Antibody design against the small-conductance mechanosensitive channel

The binder covers a helical face and adjoining loops of the small-conductance mechanosensitive channel from Pseudomonadota. It is an antibody Fv, made of heavy-chain and light-chain variable domains, with residues numbered sequentially along each chain. All complexes here are computer models, and all outcomes are predicted from them rather than measured.

Target sequence: MVIPNRKIVGEILHNYGPIRQLNIVVEVAYGTDINVTLGLIAEILHASSRVLQNPAPVCGVSRLAESGIAISITPWVNVPDYVAAVNEVNKTILERFSAHGIVIPVPQREVKMLG

Starting binder: VH: QVQLQQSGAELVKPGASVKLSCKASGYTFTDHKMYWVKQRPGQGLEWIGEINPDNSQTNFNEKFKSKATLTVDKSSSTAYMQLSSLTSEDSAVYYCTRDLVSEYWGQGTLVTVSA VL: DIQMTQSPASLSVSVGETVTITCRASENIYAALAWYQQKQGKSPQLLVYAAVFLADGVPSRFSGSGSGTQYSLKINSLQSEDFGSYYCQHYLHLPLTFGGGTKLEIK

Predicted complex (target, then binder):
């Protein structure tokens, strides 16, 4: 009788999982120095004890949105660290962007008064 | 107050091993990666490797992968670097630093390899 | 690996002068760059991170600039305590590498 490797591995793996990639997106205001912003994000990712350096973390501009520039931040973590890593990276981004004057934009509208 | 206190100078023979220590205080040891840097007289700075104190994961500069071993002792908040098969090329000051962007440095440990 | 080429290797200047040290990366490092000062017999000290931000306690006469592959550290109105060695370092990805250093000496 042959037990399928996929079933046994699957049941064990969701309790002892491999690495997993985060999917964090942050918007910054138009006019932001993107190279400085990407450097700051790189610092945040490399300083986090939960973020793996191999595979190397990846971040970059993913979209030019209506109110800002979307930056995609996709580092790797061990699966048990996933929720803690998402929480800590988001919190650190907010703190570090605020301390360095990087603006996360609010929705912007142009209003014309009819007269 | 964050401090990194390194062990004292070492005078060692070629072919021997030496184990350097870096005792951390003033912060939660497991929240920050520890980095090791070599400085030979007149030769600038070289990154040796990093260790995550929470899980003992390491990454090395390939140049030092067979030379250096990095470990930690969580209970004493101490990081260690062992250098093996010492040659005159290993005579240097060795620093520990906290985090990727190295705001906090140990005072350095001079290793002298002499017949 | 990303190579960091730092210039000049040494510089002899007087107190009160303005100094610029440059650092070139072999590829775009997206401002993931730090500058360190090392005084004789001391550990390196962080001056600038993310190419442009001063570390806590660093005098405003220091400034960092640059983008892509070209970066600079500027010291306005040099003081006697500023003499020593200066190193750039990228931290975009592993392995981390340093520039060869710039020794700043009294003229």
């Amino acid at each position: 009788m042959v037990i399928p490797n996929r079933k046994i591995v699957g049941e064990i793996l969701h309790n002892y999982g491999p690495i997993r990639q985060l999917n964090i997106v942050v918007e910054v205001a138009y006019g932001t120095d993107i190279n400085v912003t990407l450097g700051l994000i790189a610092e945040i990712l490399h300083a986090s004890s939960r973020v793996l350096q191999n595979p190397a973390p990846v971040c970059g501009v993913s979209r030019l949105a209506e109110s800002g520039i979307a930056i995609s931040i996709t580092p790797w973590v061990n699966v048990p660290d996933y929720v803690a890593a998402v929480n800590e990276v988001n919190k650190t981004i907010l703190e570090r962007f605020s301390a360095h004057g990087i603006v996360i934009p609010v929705p912007q509208r142009e209003v014309k008064m009819l007269g | 107050q964050v401090q990194l206190q390194q062990s004292g100078a070492e005078l060692v023979k070629p072919g021997a091993s030496v184990k350097l220590s870096c005792k951390a205080s003033g912060y939660t040891f497991t929240d920050h990666k520890m980095y090791w840097v070599k400085q030979r007289p007149g030769q600038g700075l070289e990154w040796i490797g990093e260790i995550n104190p929470d899980n003992s994961q390491t990454n090395f500069n390939e140049k030092f992968k067979s030379k250096a071993t990095l470990t930690v002792d969580k209970s004493s908040s101490t990081a260690y670097m062992q250098l093996s098969s010492l040659t005159s090329e290993d005579s240097a000051v060795y620093y520990c630093t906290r985090d990727l962007v190295s705001e906090y440095w140990g005072q350095g440990t001079l290793v002298t390899v002499s017949a | 690996d990303i190579q960091m080429t730092q210039s000049p290797a040494s510089l002899s200047v007087s107190v009160g002068e303005t100094v610029t040290i440059t650092c070139r990366a072999s590829e775009n490092i997206y401002a993931a760059l730090a500058w360190y000062q090392q005084k004789q017999g001391k550990s390196p000290q962080l001056l600038v991170y993310a190419a442009v931000f001063l570390a806590d306690g660093v005098p405003s006469r220091f400034s960092g600039s640059g983008s892509g592959t070209q970066y600079s550290l500027k010291i306005n109105s040099l003081q006697s305590e500023d003499f020593g060695s200066y190193y750039c370092q990228h931290y975009l990805h592993l392995p981390l590498t340093f520039g060869g250093g710039t020794k700043l000496e009294i003229k």

Each design is built on, and compared with, the best so far, called the reference. Initially this is the starting binder.

Problem: What does light-chain Y49D, in the framework beside CDR-L2, do?

Solution: It is computed to be unfavorable. Tyr49 lies against target His100 and hydrogen-bonds to it, whereas the aspartate design cannot be placed confidently. A short, charged side chain probably lacks the reach and surface of the ring.

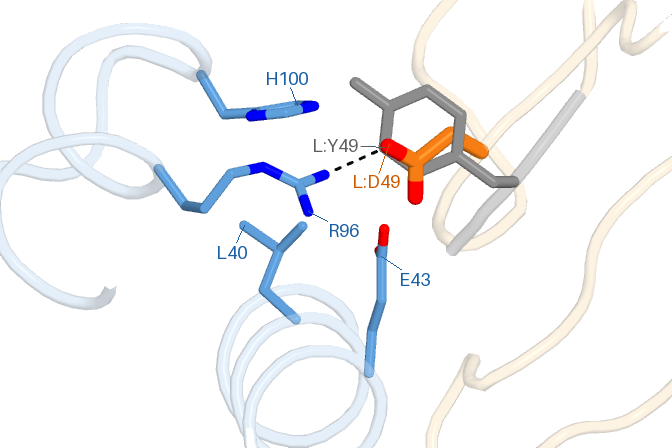
Light-chain Y49D near target Leu40, Glu43, Arg96 and His100, with old side chains gray, new ones orange and target residues blue in all close-ups. Dashes in these pictures mark polar contacts in a single prediction; the text goes by what most predictions agree on, which may be fewer bonds.

Problem: How does heavy-chain N52D in CDR-H2 fare together with light-chain L92D in CDR-L3?

Solution: The pair comes out behind in the prediction, with no reliable binding arrangement. Asn52 hydrogen-bonds to the backbone of target Ser49, and the backbone of Leu92 bonds to target His46. Aspartate lacks asparagine's amide donor, which may matter, but either change could be responsible.

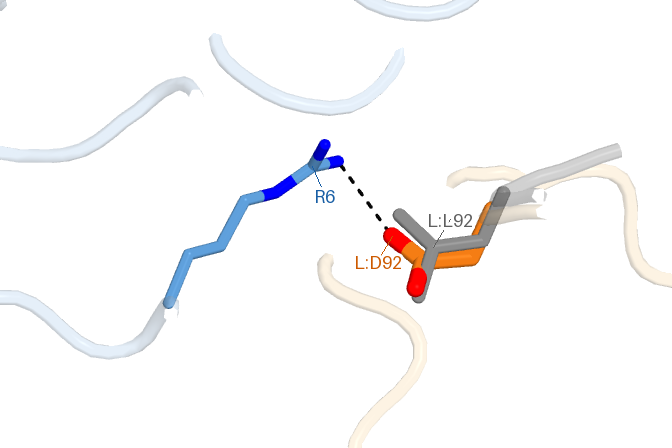
Light-chain L92D near target Arg6.

Problem: What follows from heavy-chain L100F in CDR-H3 with light-chain H93Y in CDR-L3?

Solution: This design is inferior by the score. Leu100 rests against target His46, which His93 only grazes. Both replacements are bulkier and might crowd that histidine, though the modeled complex is too uncertain to tell.

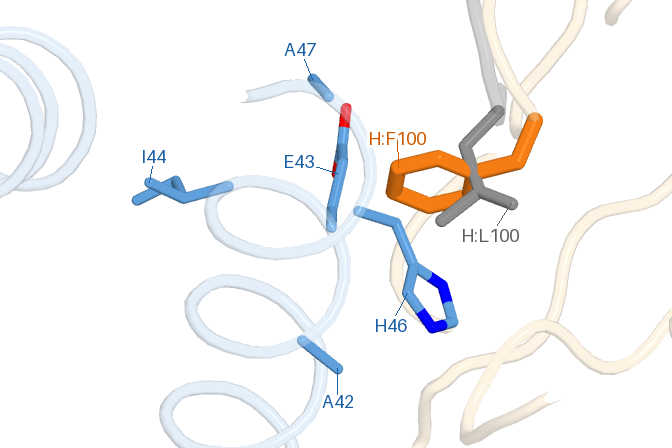
Heavy-chain L100F near target Ala42, Glu43, Ile44, His46 and Ala47.

Problem: What is the effect of light-chain Y91E in CDR-L3?

Solution: The change is computed to be unfavorable. Tyr91 leans on target Glu43, and with glutamate the binder finds no dependable position. Losing the tyrosine's broad contact is a likely cause, perhaps compounded by bringing negative charges together.

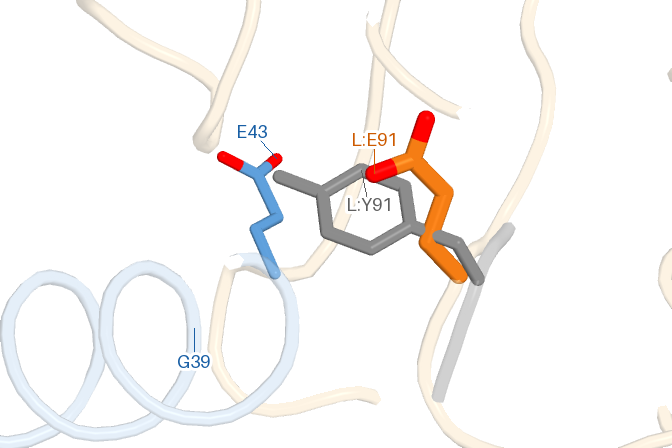
Light-chain Y91E near target Gly39 and Glu43.

Problem: How does heavy-chain D31N in CDR-H1 do alongside light-chain A31K in CDR-L1?

Solution: The design comes out behind in the prediction, and its placement is uncertain. Asp31 only brushes target Ser49, while Ala31 sits against target Val36. A long, charged lysine may suit that nonpolar contact poorly, but its effect is not isolated.

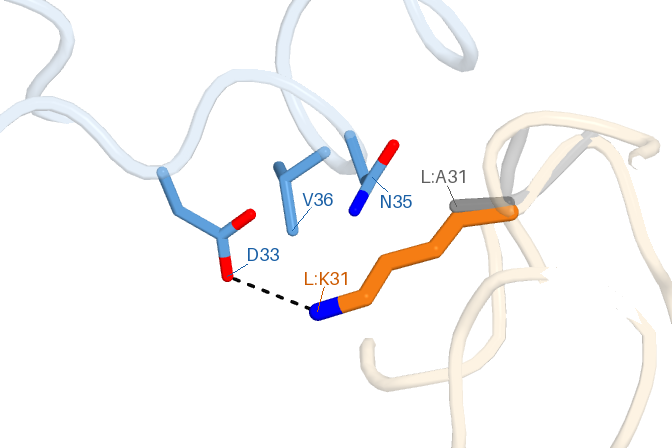
Light-chain A31K near target Asp33, Asn35 and Val36.

Problem: What happens with light-chain Y30I/F53P, in CDR-L1 and CDR-L2?

Solution: By the score, the pair is inferior. Tyr30 contacts target Leu38 and shares a backbone hydrogen bond with Gly39, while Phe53 covers target Val36 and His100. No trustworthy complex emerges without these rings. Reduced packing or proline's constraint on the loop could each contribute.

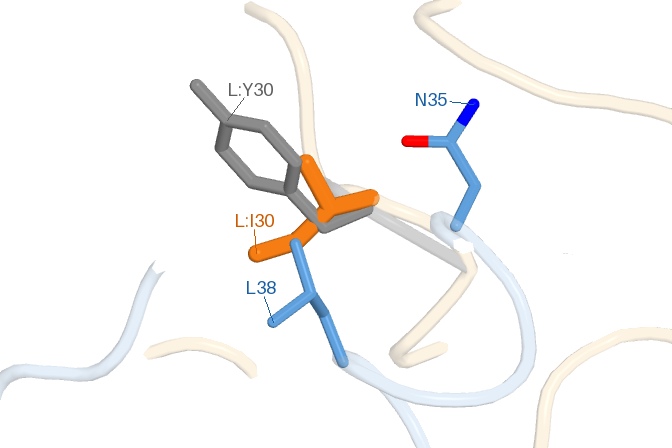
Light-chain Y30I, laid onto the earlier design's pose, near target Asn35 and Leu38.

Problem: How does light-chain Y49W/Y91L compare?

Solution: It is computed to be unfavorable, and the model cannot settle on an interface. The tyrosines contact target His100 and Glu43, respectively. Tryptophan is larger and leucine smaller, and neither has a hydroxyl, so tyrosine's particular shape and bonding may matter at either position.

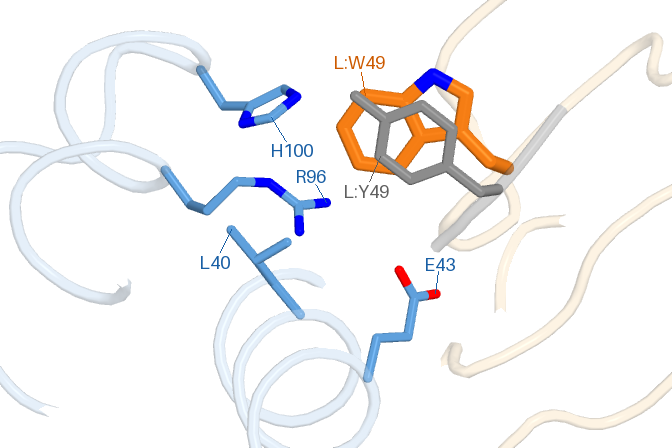
Light-chain Y49W near target Leu40, Glu43, Arg96 and His100.

Problem: What does heavy-chain K33R in CDR-H1 do?

Solution: It comes out far ahead in the prediction and becomes the reference. Lys33 lies against target Ser49 and hydrogen-bonds to the backbone of Val51. Arg33 bonds to the backbone of target His46, Ser48, Ser49 and Val51, and rests on Gln53. Its broad guanidinium group probably suits the exposed carbonyls where the helix gives way to a loop. Elsewhere, the backbone of heavy-chain Asp31 gains a bond to target Ser49, and light-chain Ala50 settles against target Gly39 and Leu40.

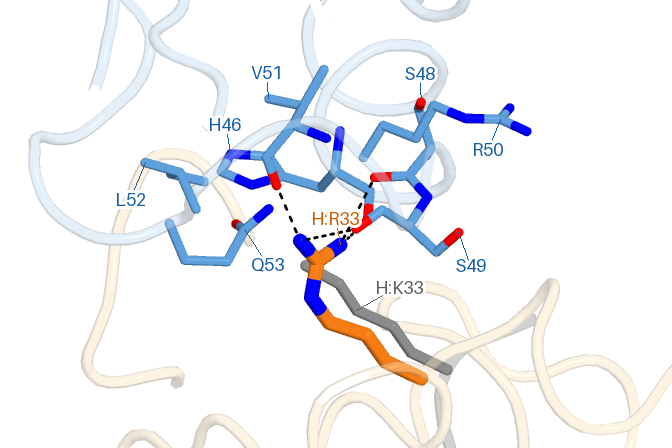
Heavy-chain K33R near target His46 and the stretch from Ser48 to Gln53.

Problem: What follows from heavy-chain R33Q with light-chain Y91H?

Solution: The design is far inferior by the score, with no reliable pose. Besides Arg33 and its backbone bonds, it gives up Tyr91, which in the reference bonds to the backbone of target Gly39, contacts Ala42 and Glu43, and bonds through its own backbone to His46. Both replacements are shorter and may fall short of these partners, but their effects cannot be separated.

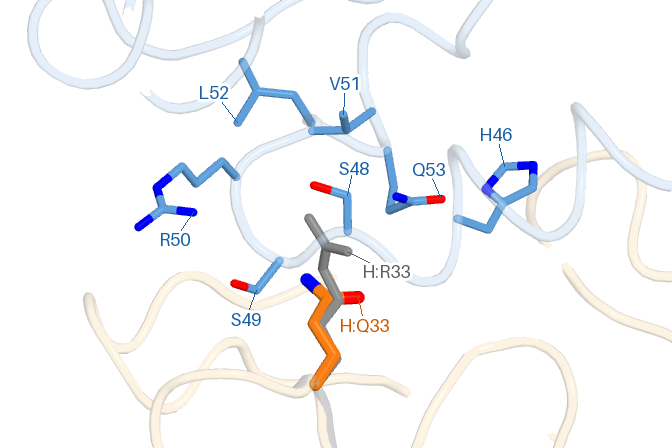
Heavy-chain R33Q, laid onto the earlier design's pose, near target His46 and the stretch from Ser48 to Gln53.

Problem: What is the effect of light-chain F53T?

Solution: It is computed to be strongly unfavorable. Phe53 spans target Val36 and His100, and the threonine design has no convincing placement. Threonine, like proline earlier, presumably offers too little surface to bridge these helical residues.

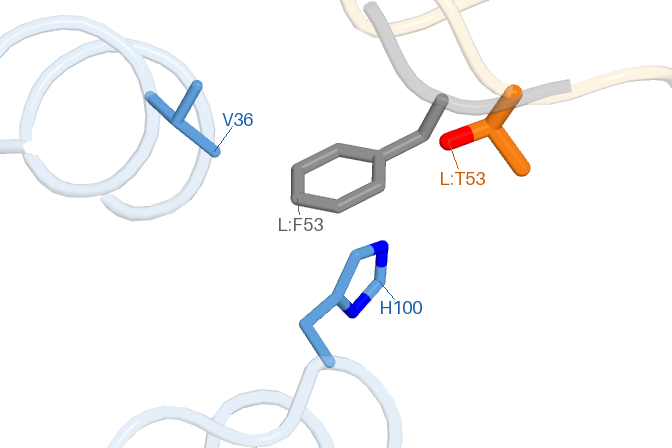
Light-chain F53T near target Val36 and His100.

Problem: How does heavy-chain Q57R in CDR-H2 fare?

Solution: It comes out behind in the prediction. Gln57 only skims target Leu52 and Asn78, whereas Arg57 hydrogen-bonds to Asn78. However, light-chain Ala50 and Tyr91 both lose their interactions with target Gly39. The new bond may come at the cost of a poorer fit along the helix.

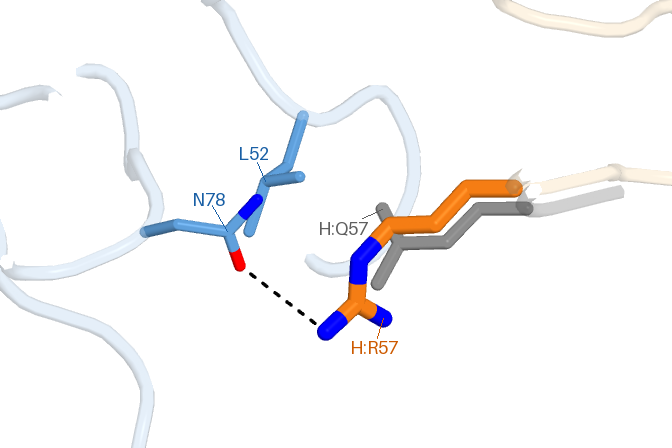
Heavy-chain Q57R near target Leu52 and Asn78.

Problem: What happens with light-chain L92S?

Solution: This design is inferior by the score. The backbone of Leu92 bonds to target His46, but Ser92 hardly reaches it. Light-chain Ala50 also loses target Leu40, and Tyr91 loses its bond to target Gly39. Leucine may help hold the loop in shape, which would also fit the earlier result with aspartate.

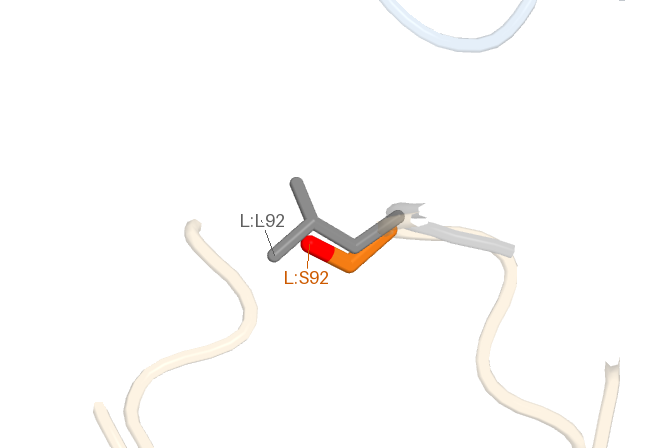
Light-chain L92S, with no target residue close enough to be drawn.

Problem: What does heavy-chain D31Q do?

Solution: It comes out about level in the prediction, so the reference keeps Asp31. Both residues bond to target Ser49 through their own backbone, which probably explains why the side chain matters little.

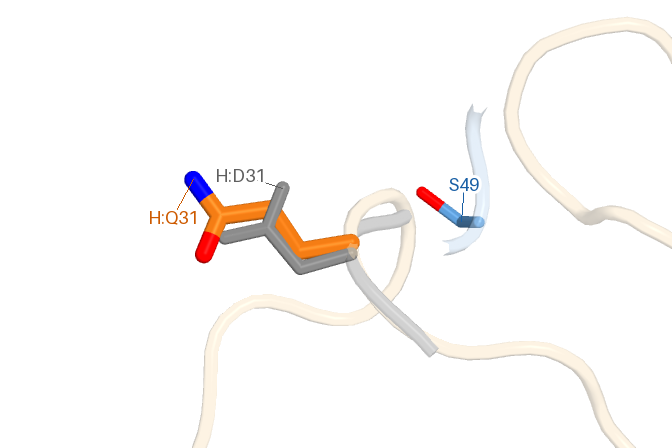
Heavy-chain D31Q near target Ser49.

Problem: How does heavy-chain H32Y in CDR-H1 compare?

Solution: The change is computed to be unfavorable. His32 grazes target Ser49, and Tyr32 adds only a faint touch on Ala47, while light-chain Tyr91 loses its bond to target Gly39. The larger ring may shift the binder, though the local contacts do not show how.

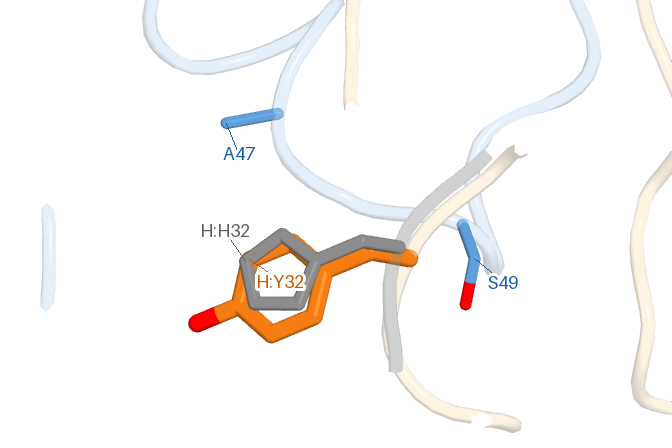
Heavy-chain H32Y near target Ala47 and Ser49.

Problem: What follows from heavy-chain N52Y/N59V, both in CDR-H2?

Solution: The pair comes out far behind in the prediction, without a dependable complex. In the reference, Asn52 bonds to the backbone of target Ser49, and Asn59 bonds to target Asn54. Compact amides appear to suit this polar loop, although neither change is tested alone.

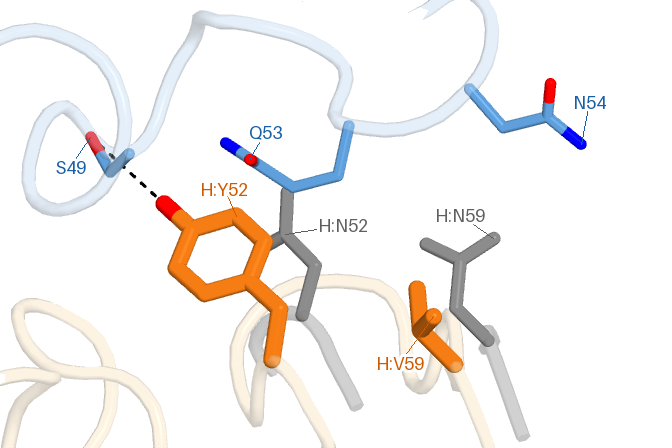
Heavy-chain N52Y/N59V near target Ser49, Gln53 and Asn54.

Problem: What is the effect of light-chain H93Y/L96G, both in CDR-L3?

Solution: The design is superior by the score and becomes the reference. Tyr93, like His93, only brushes target His46 and Ala56, and neither Leu96 nor Gly96 makes steady contact, so the local contacts do not explain the gain. Elsewhere, heavy-chain Asp99 now meets target Ala47 and light-chain Tyr49 meets target Leu40. Heavy-chain Arg33 loses its bond to target His46, and heavy-chain Asn59 its bond to target Asn54. The binder may be reseating, but neither change can be credited alone.

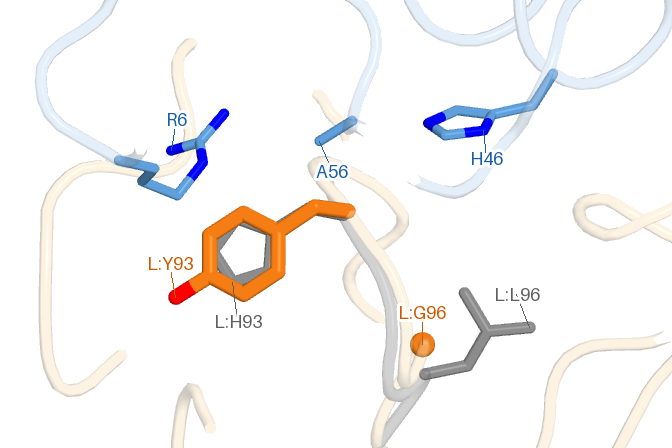
Light-chain H93Y/L96G near target Arg6, His46 and Ala56.

The best design overall carries heavy-chain K33R and light-chain H93Y/L96G. It comes out far ahead of the starting binder in the prediction, with a confidently modeled interface.

Final binder: VH: QVQLQQSGAELVKPGASVKLSCKASGYTFTDHRMYWVKQRPGQGLEWIGEINPDNSQTNFNEKFKSKATLTVDKSSSTAYMQLSSLTSEDSAVYYCTRDLVSEYWGQGTLVTVSA VL: DIQMTQSPASLSVSVGETVTITCRASENIYAALAWYQQKQGKSPQLLVYAAVFLADGVPSRFSGSGSGTQYSLKINSLQSEDFGSYYCQHYLYLPGTFGGGTKLEIK

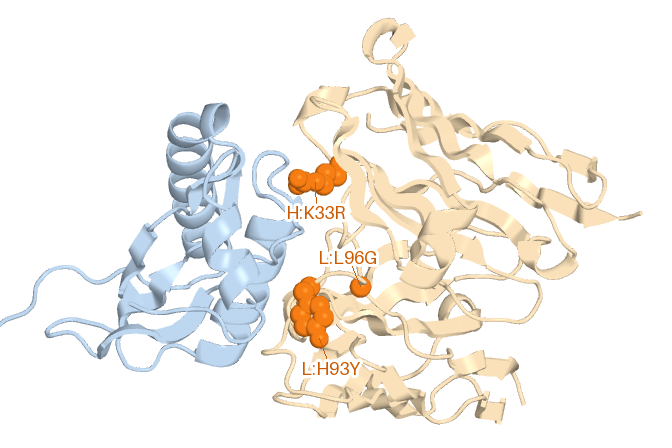
The whole final complex, with the target pale blue, the binder pale orange and side chains that differ from the start shown as orange spheres.

Against this target, the predictions favor hydrogen-bond donors facing the loop backbone around Ser49 and Val51, above all arginine at heavy-chain position 33, with Asn52 alongside. On the helices they favor aromatic light-chain residues: Phe53 across target Val36 and His100, Tyr49 against Leu40 and His100, and Tyr91 along the stretch from Gly39 to His46. Light-chain Leu92 is preferred despite bonding through its backbone. Light-chain Tyr30 and Ala50 and heavy-chain Leu100 and Val101 complete the helical contact, though none is tested alone.

The predictions disfavor acidic residues at light-chain positions 49 and 91, small ones at light-chain 53 and 92, and the larger side chains tried at heavy-chain 32 and 57. Heavy-chain position 31 tolerates glutamine. A new contact at the edge does not appear worthwhile when the light chain loses its hold on target Gly39.